Biochemist: A lone tryptophan, set in a strand among acidic residues, marks this site on our target, the human CXXC motif containing zinc binding protein.

The target sequence is: MGKIALQLKATLENITNLRPVGEDFRWYLKMKCGNCGEISDKWQYIRLMDSVALKGGRGSASMVQKCKLCARENSIEILSSTIKPYNAEDNENFKTIVEFECRGLEPVDFQPQAGFAAEGVESGTAFSDINLQEKDWTDYDEKAQESVGIYEVTHQFVKC

The starting minibinder, 83 residues long, is: GSRVEVEMRKFKSGNLAMTIKAYWKGEVYGALLLLKEVEEDVFKIFQRVDRGGKEPISEELFRKILEAVKEKARENGYILKEN

Backbone model:
Amino acid sequence: MGKIALQLKATLENITNLRPVGEDFRWYLKMKCGNCGEISDKWQYIRLMDSVALKGGRGSASMVQKCKLCARENSIEILSSTIKPYNAEDNENFKTIVEFECRGLEPVDFQPQAGFAAEGVESGTAFSDINLQEKDWTDYDEKAQESVGIYEVTHQFVKC
Amino acid sequence: GSRVEVEMRKFKSGNLAMTIKAYWKGEVYGALLLLKEVEEDVFKIFQRVDRGGKEPISEELFRKILEAVKEKARENGYILKEN
């Protein structure tokens, strides 16, 4: 099967270009084994900078993990070319922000944390190290003399 | 004199936003506080954004802001837990 999209939805106040930054950005996920259905009881993260070779010269993945229940060796890969920003025009709609190639590790939950960046929609004021763990974030745009915010952050996964 | 006005908004997430306008020693200050629920009806500040005025918000002024925020929360059946 293969690809799962992570879609983000947020209410934006005077913000655009919300995006994960860097190859060290941590995608915190809970995973399900595609063979037996066992769901991890802990949050795990994957990063673009972390790469492991797959057996038999079949490329690489962002994580390889043996299922604790059924012993199946599974993997998941962040598809870097699919990472997209969440922009002002996406406001209050789900938008794909990344896709994963899933070879037995299926993401079932996502927890945004630190490492996001964005800009003021009119001013271009940069905001970095945005933490969305609490699903709401706010700041003040000195250049525009107004509040900015990212609120009611939710997500969903869609097979693609 | 001095006064602190607080407006409260509750998000679908369950978080609270407190928007503060403080009149203090002849100046106007602004702040935003985001609160998360840590126990039923008990909230804790997880983000503070000072908009300031001519000067940064002093410790004395922030104590008065916090008292006003606690009262606004209590009026709505909530308790603000410090640290």

Structural biologist: Every structure and every mutation's effect here is computed rather than measured.

Biochemist: Is R51F, in the binder's fourth strand, predicted to strengthen or weaken binding?

Structural biologist: Predicted to strengthen it greatly. The starting binder has no reliable placement, whereas Phe51 rests against target Tyr140. An uncharged ring probably suits that aromatic surface better than a flexible, charged arginine. This becomes the best design so far, the base for further mutations.

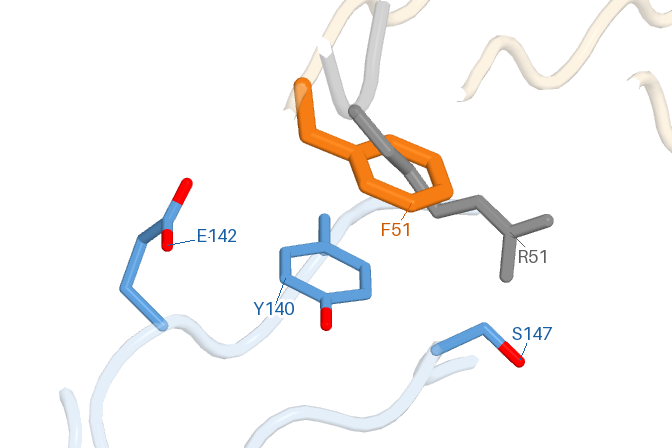
R51F, with the old side chain gray, the new one orange, and target Tyr140, Glu142 and Ser147 blue. The close-ups each come from a single predicted structure, whose polar contacts are dashed; the description keeps to bonds found in a majority of the models.

Biochemist: Is L34T, in the third strand, an upgrade?

Structural biologist: No, a large predicted downgrade. Binder Leu34 lies across target Asp136, Trp137 and Thr138, while threonine only grazes Thr138. It seems too short to cover that stretch, and a new salt bridge from binder Arg9 to target Glu13 does not compensate.

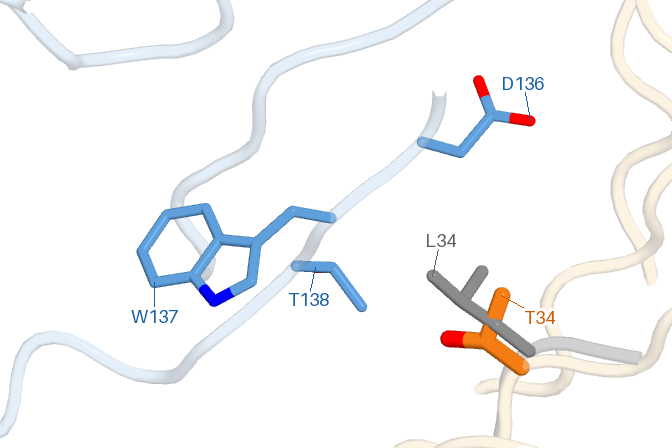
L34T beside target Asp136, Trp137 and Thr138.

Biochemist: Does Q47E, in the fourth strand, favour or disfavour binding?

Structural biologist: It strongly disfavours predicted binding. Binder Gln47 leans on target Thr138 and hydrogen-bonds to its backbone; with glutamate, the binder's position becomes uncertain. Negative charge is plausibly unwelcome near target Asp136 and Asp139.

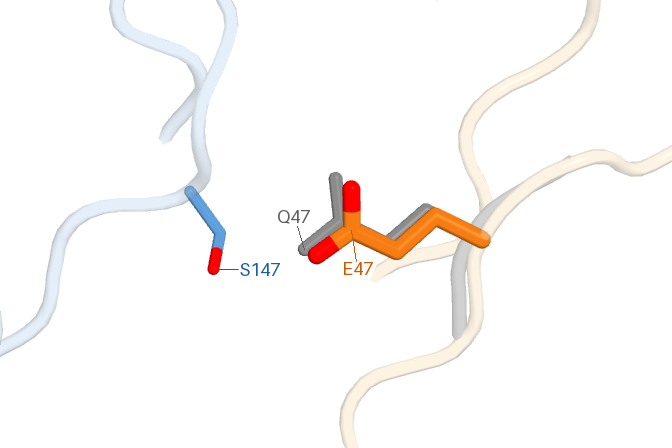
Q47E near target Ser147, with the old binder laid onto the new pose.

Biochemist: Should F51Y strengthen or weaken binding?

Structural biologist: It is predicted to weaken it sharply. Binder Phe51 meets target Tyr140, but the tyrosine design finds no convincing fit. The added hydroxyl may be costly to bury, though no contact establishes that.

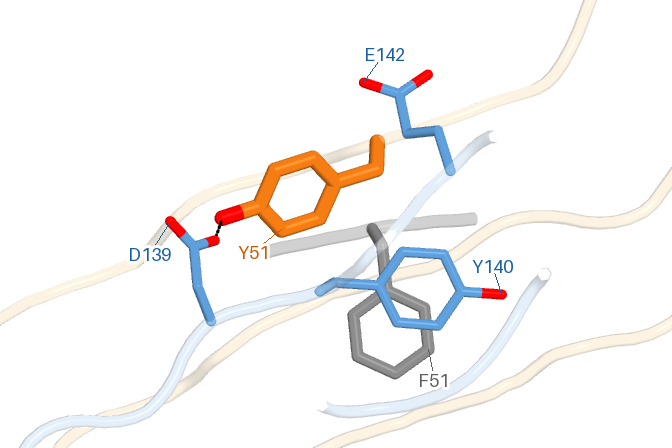
F51Y with target Asp139, Tyr140 and Glu142.

Biochemist: Is Q47S an upgrade?

Structural biologist: More of a sidegrade in the predictions, so glutamine stays. Serine loses the hydrogen bond to target Thr138 and hardly reaches that residue. Binder Leu32 and Leu34 also lose some contact, but binder Val49 now meets target Tyr140, perhaps offsetting the losses.

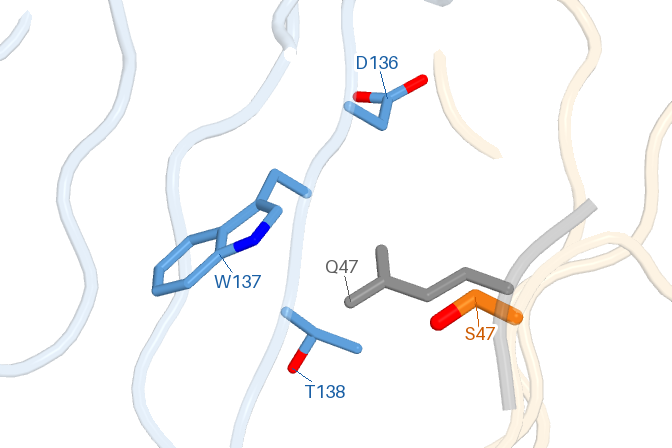
Q47S alongside target Asp136, Trp137 and Thr138.

Biochemist: Does F51W favour binding?

Structural biologist: It is expected to disfavour it heavily. Tryptophan still meets target Tyr140, but binder Phe11, Leu34 and Gln47 lose their packing against target Glu152, Asp136 and Thr138, respectively. Although binder Arg9 gains bonds to target Glu13 and Tyr151, the larger ring may push the interface into a poorer fit.

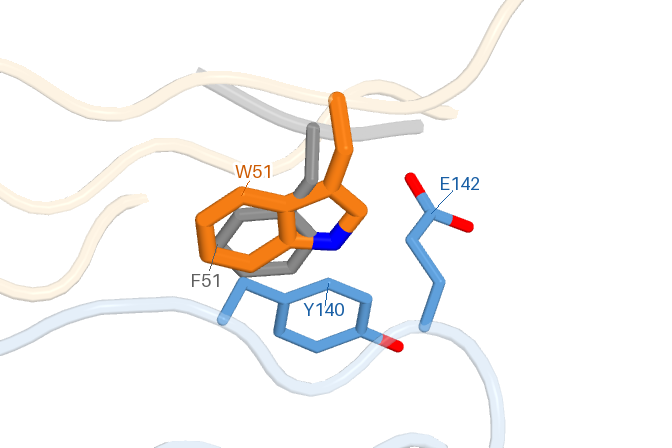
F51W next to target Tyr140 and Glu142.

Biochemist: Is binding predicted to be stronger or weaker with L34A?

Structural biologist: Much weaker. Like threonine, alanine gives up leucine's coverage of target Asp136 and Trp137 and just brushes Thr138. Binder Leu32 and Gln47 also stop packing against Thr138, while new contacts form elsewhere. Since alanine is nonpolar, missing bulk is the likelier shared problem.

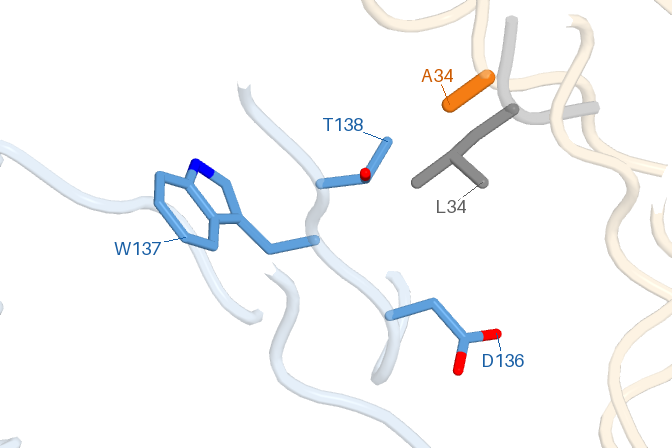
L34A with target Asp136, Trp137 and Thr138.

Biochemist: Would L32T, on the same strand, be an upgrade?

Structural biologist: No, a steep computed downgrade. Binder Leu32 touches target Thr138 and Ser147, and with threonine the binder cannot be placed reliably. Leucine's longer, nonpolar side chain may help seat this strand.

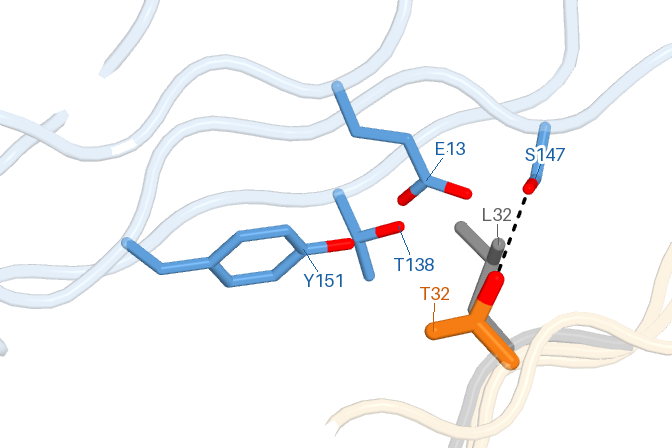
L32T near target Glu13, Thr138, Ser147 and Tyr151, with the old binder overlaid on the new pose.

Biochemist: Does the loop mutation S13T favour or disfavour binding?

Structural biologist: It favours predicted binding. Threonine keeps serine's hydrogen bond to target Asp136 and adds packing against Asp136 and Glu152. Its methyl group apparently fills space without sacrificing the hydroxyl's role. S13T joins R51F in the best design so far.

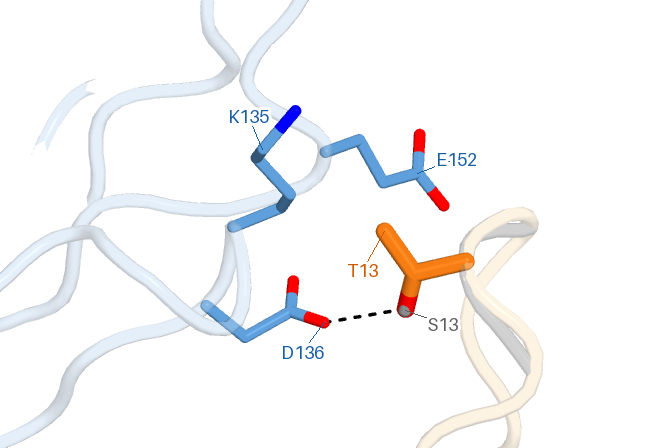
S13T among target Lys135, Asp136 and Glu152.

Biochemist: On that background, does Q47S strengthen or weaken predicted binding?

Structural biologist: It probably weakens it, so glutamine stays. Serine again gives up the backbone hydrogen bond and most of the contact with target Thr138. This time no new contact appears elsewhere, which may explain the difference.

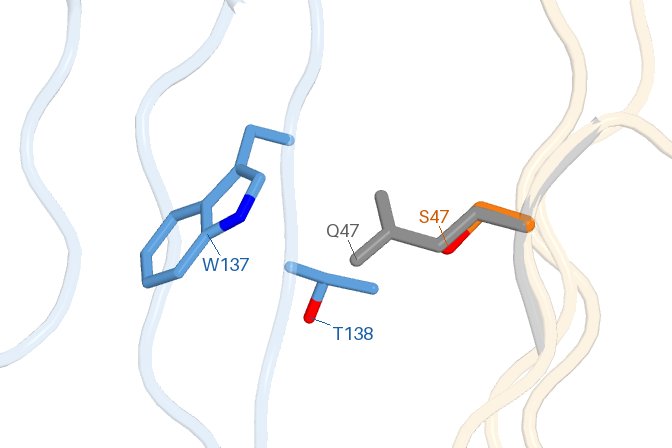
Q47S beside target Trp137 and Thr138.

Biochemist: Is its neighbour F46N an upgrade?

Structural biologist: No, a major downgrade as modelled. Binder Phe46 lies against target Glu134, which asparagine scarcely reaches. Among other shifts, binder Asn15 loses its hydrogen bond to the Glu134 backbone. The broad ring may steady this target loop, since even glutamate offers nonpolar carbons to lean on.

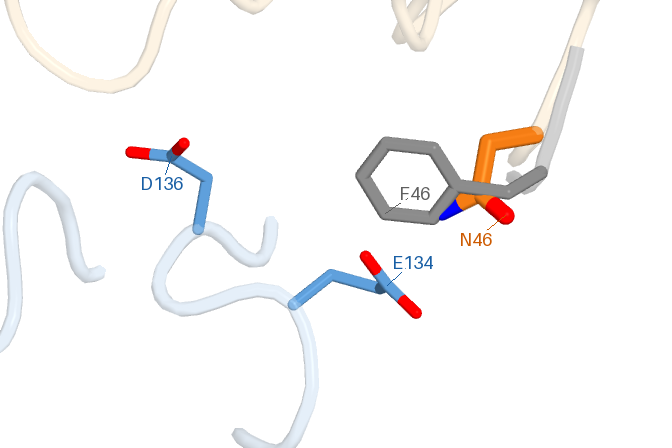
F46N with target Glu134 and Asp136.

Biochemist: Does F51L favour or disfavour binding?

Structural biologist: It strongly disfavours modelled binding. Leucine still touches target Tyr140, while binder Thr13 gains target Lys135 and binder Leu32 loses target Ser147. Those small changes hardly explain the drop; a flat ring may simply match Tyr140 better.

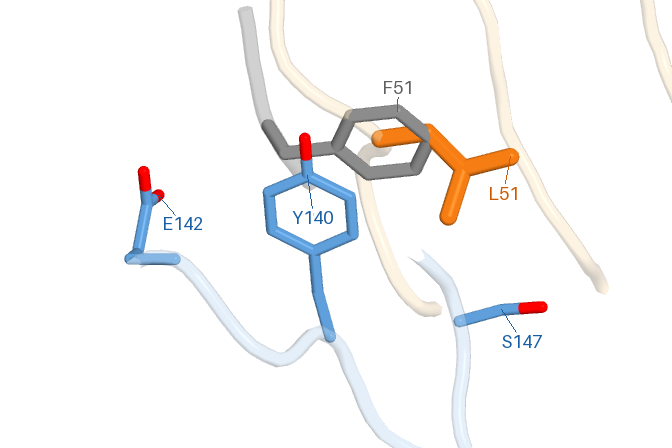
F51L near target Tyr140, Glu142 and Ser147.

Biochemist: Is K12Y, in the binder's loop, expected to strengthen or weaken binding?

Structural biologist: Expected to weaken it greatly. Binder Lys12 lies along target Glu152 and makes a backbone hydrogen bond with it; the tyrosine design has no dependable pose. Losing a flexible, positive side chain beside an acidic residue may be responsible.

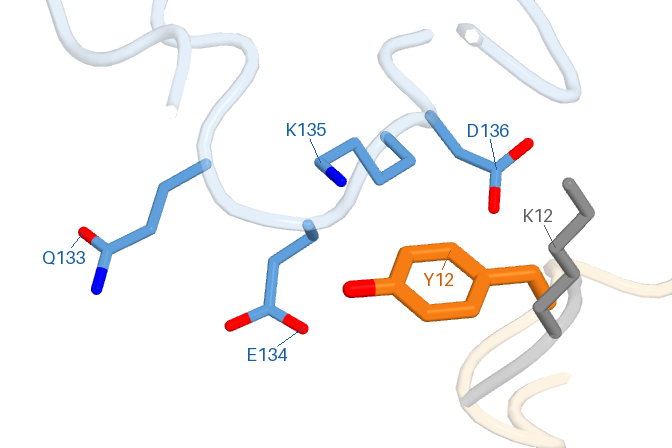
K12Y near target Gln133, Glu134, Lys135 and Asp136, with the old binder superimposed on the new pose.

Biochemist: Is F11G, in the first strand, an upgrade?

Structural biologist: No, a predicted sidegrade, and phenylalanine stays. Binder Phe11 contacts target Asp136, Tyr151 and Glu152. Glycine merely skims Glu152, and binder Lys12 loses its backbone hydrogen bond. The contacts do not explain why this is tolerated.

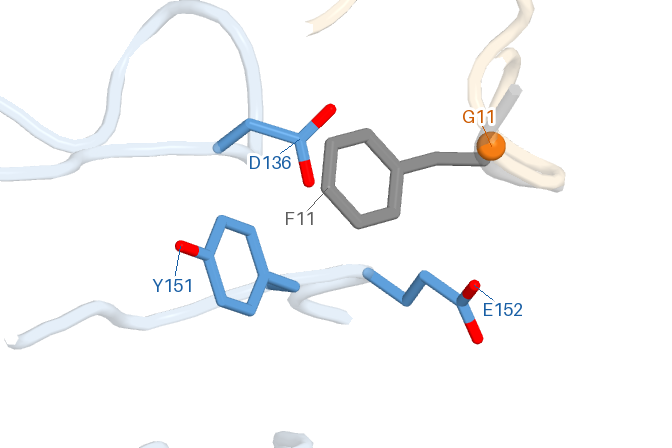
F11G beside target Asp136, Tyr151 and Glu152.

Biochemist: And does K12L favour binding?

Structural biologist: It is predicted to disfavour it severely. Lysine's contact with target Glu152 again gives way to an uncertain pose. Both aromatic and aliphatic replacements fare poorly, suggesting that charge or flexibility matters.

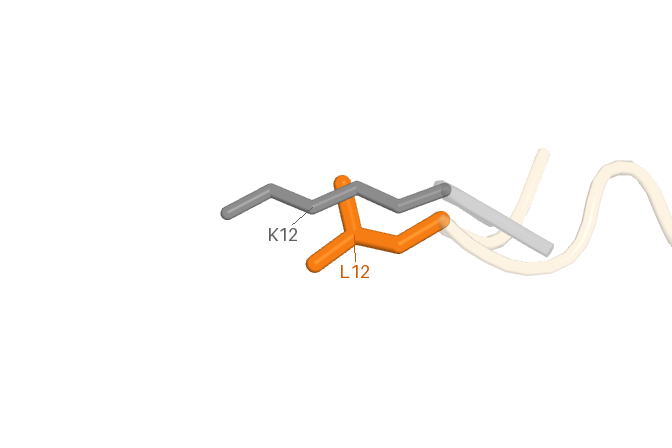
K12L, with the old binder laid onto the new pose and no target residue close enough to draw.

Biochemist: Is A17K, in the second strand, predicted to strengthen or weaken binding?

Structural biologist: Predicted to strengthen it, and it is kept. Binder Ala17 has no steady target contact. Lysine forms a salt bridge with target Glu13, hydrogen-bonds to target Ser147 and Tyr151, and lies against that tyrosine. Its reach and charge apparently outweigh binder Leu32's lost contact with Ser147.

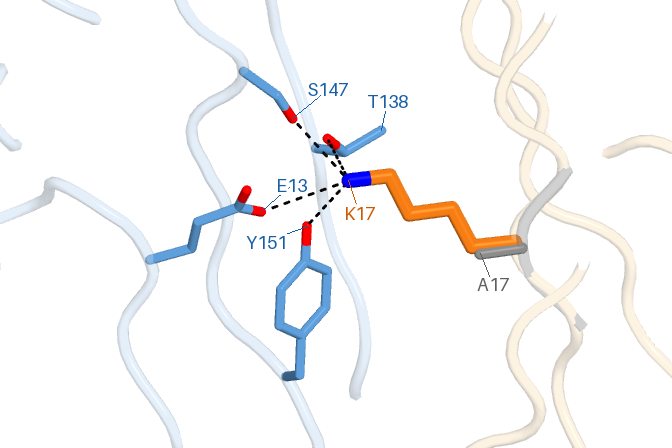
A17K among target Glu13, Thr138, Ser147 and Tyr151.

Biochemist: Which design is best overall?

Structural biologist: The one combining R51F, S13T and A17K, which ranks far above the start and has a confidently predicted interface.

Its sequence is: GSRVEVEMRKFKTGNLKMTIKAYWKGEVYGALLLLKEVEEDVFKIFQRVDFGGKEPISEELFRKILEAVKEKARENGYILKEN

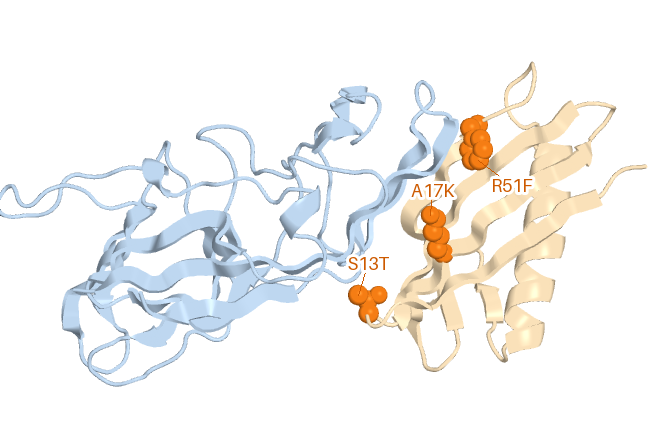
The final complex, with the target pale blue, the binder pale orange, and side chains that differ from the start as orange spheres.

Biochemist: So what does this target want from a binder?

Structural biologist: The predictions favour well-fitted nonpolar side chains along the target's stretch from Glu134 to Tyr140. On the binder, that means Phe51 against target Tyr140, Leu32 and Leu34 around target Thr138, and Phe46 against target Glu134. Glutamine is the safer choice at binder position 47, where it bonds to the target backbone.

They also favour positive charge and hydrogen bonding at the acidic margins: binder Lys12 beside target Glu152, binder Lys17 reaching target Glu13, and binder Thr13 on target Asp136. Binder Asn15, Lys36 and Val49 make contacts too, though no mutation tests them, while binder Phe11 appears dispensable.

The changes predicted to hurt are shrinking binder positions 32, 34 or 46, putting negative charge at 47, making 12 hydrophobic, and replacing Phe51 even with relatives as close as tyrosine, tryptophan or leucine.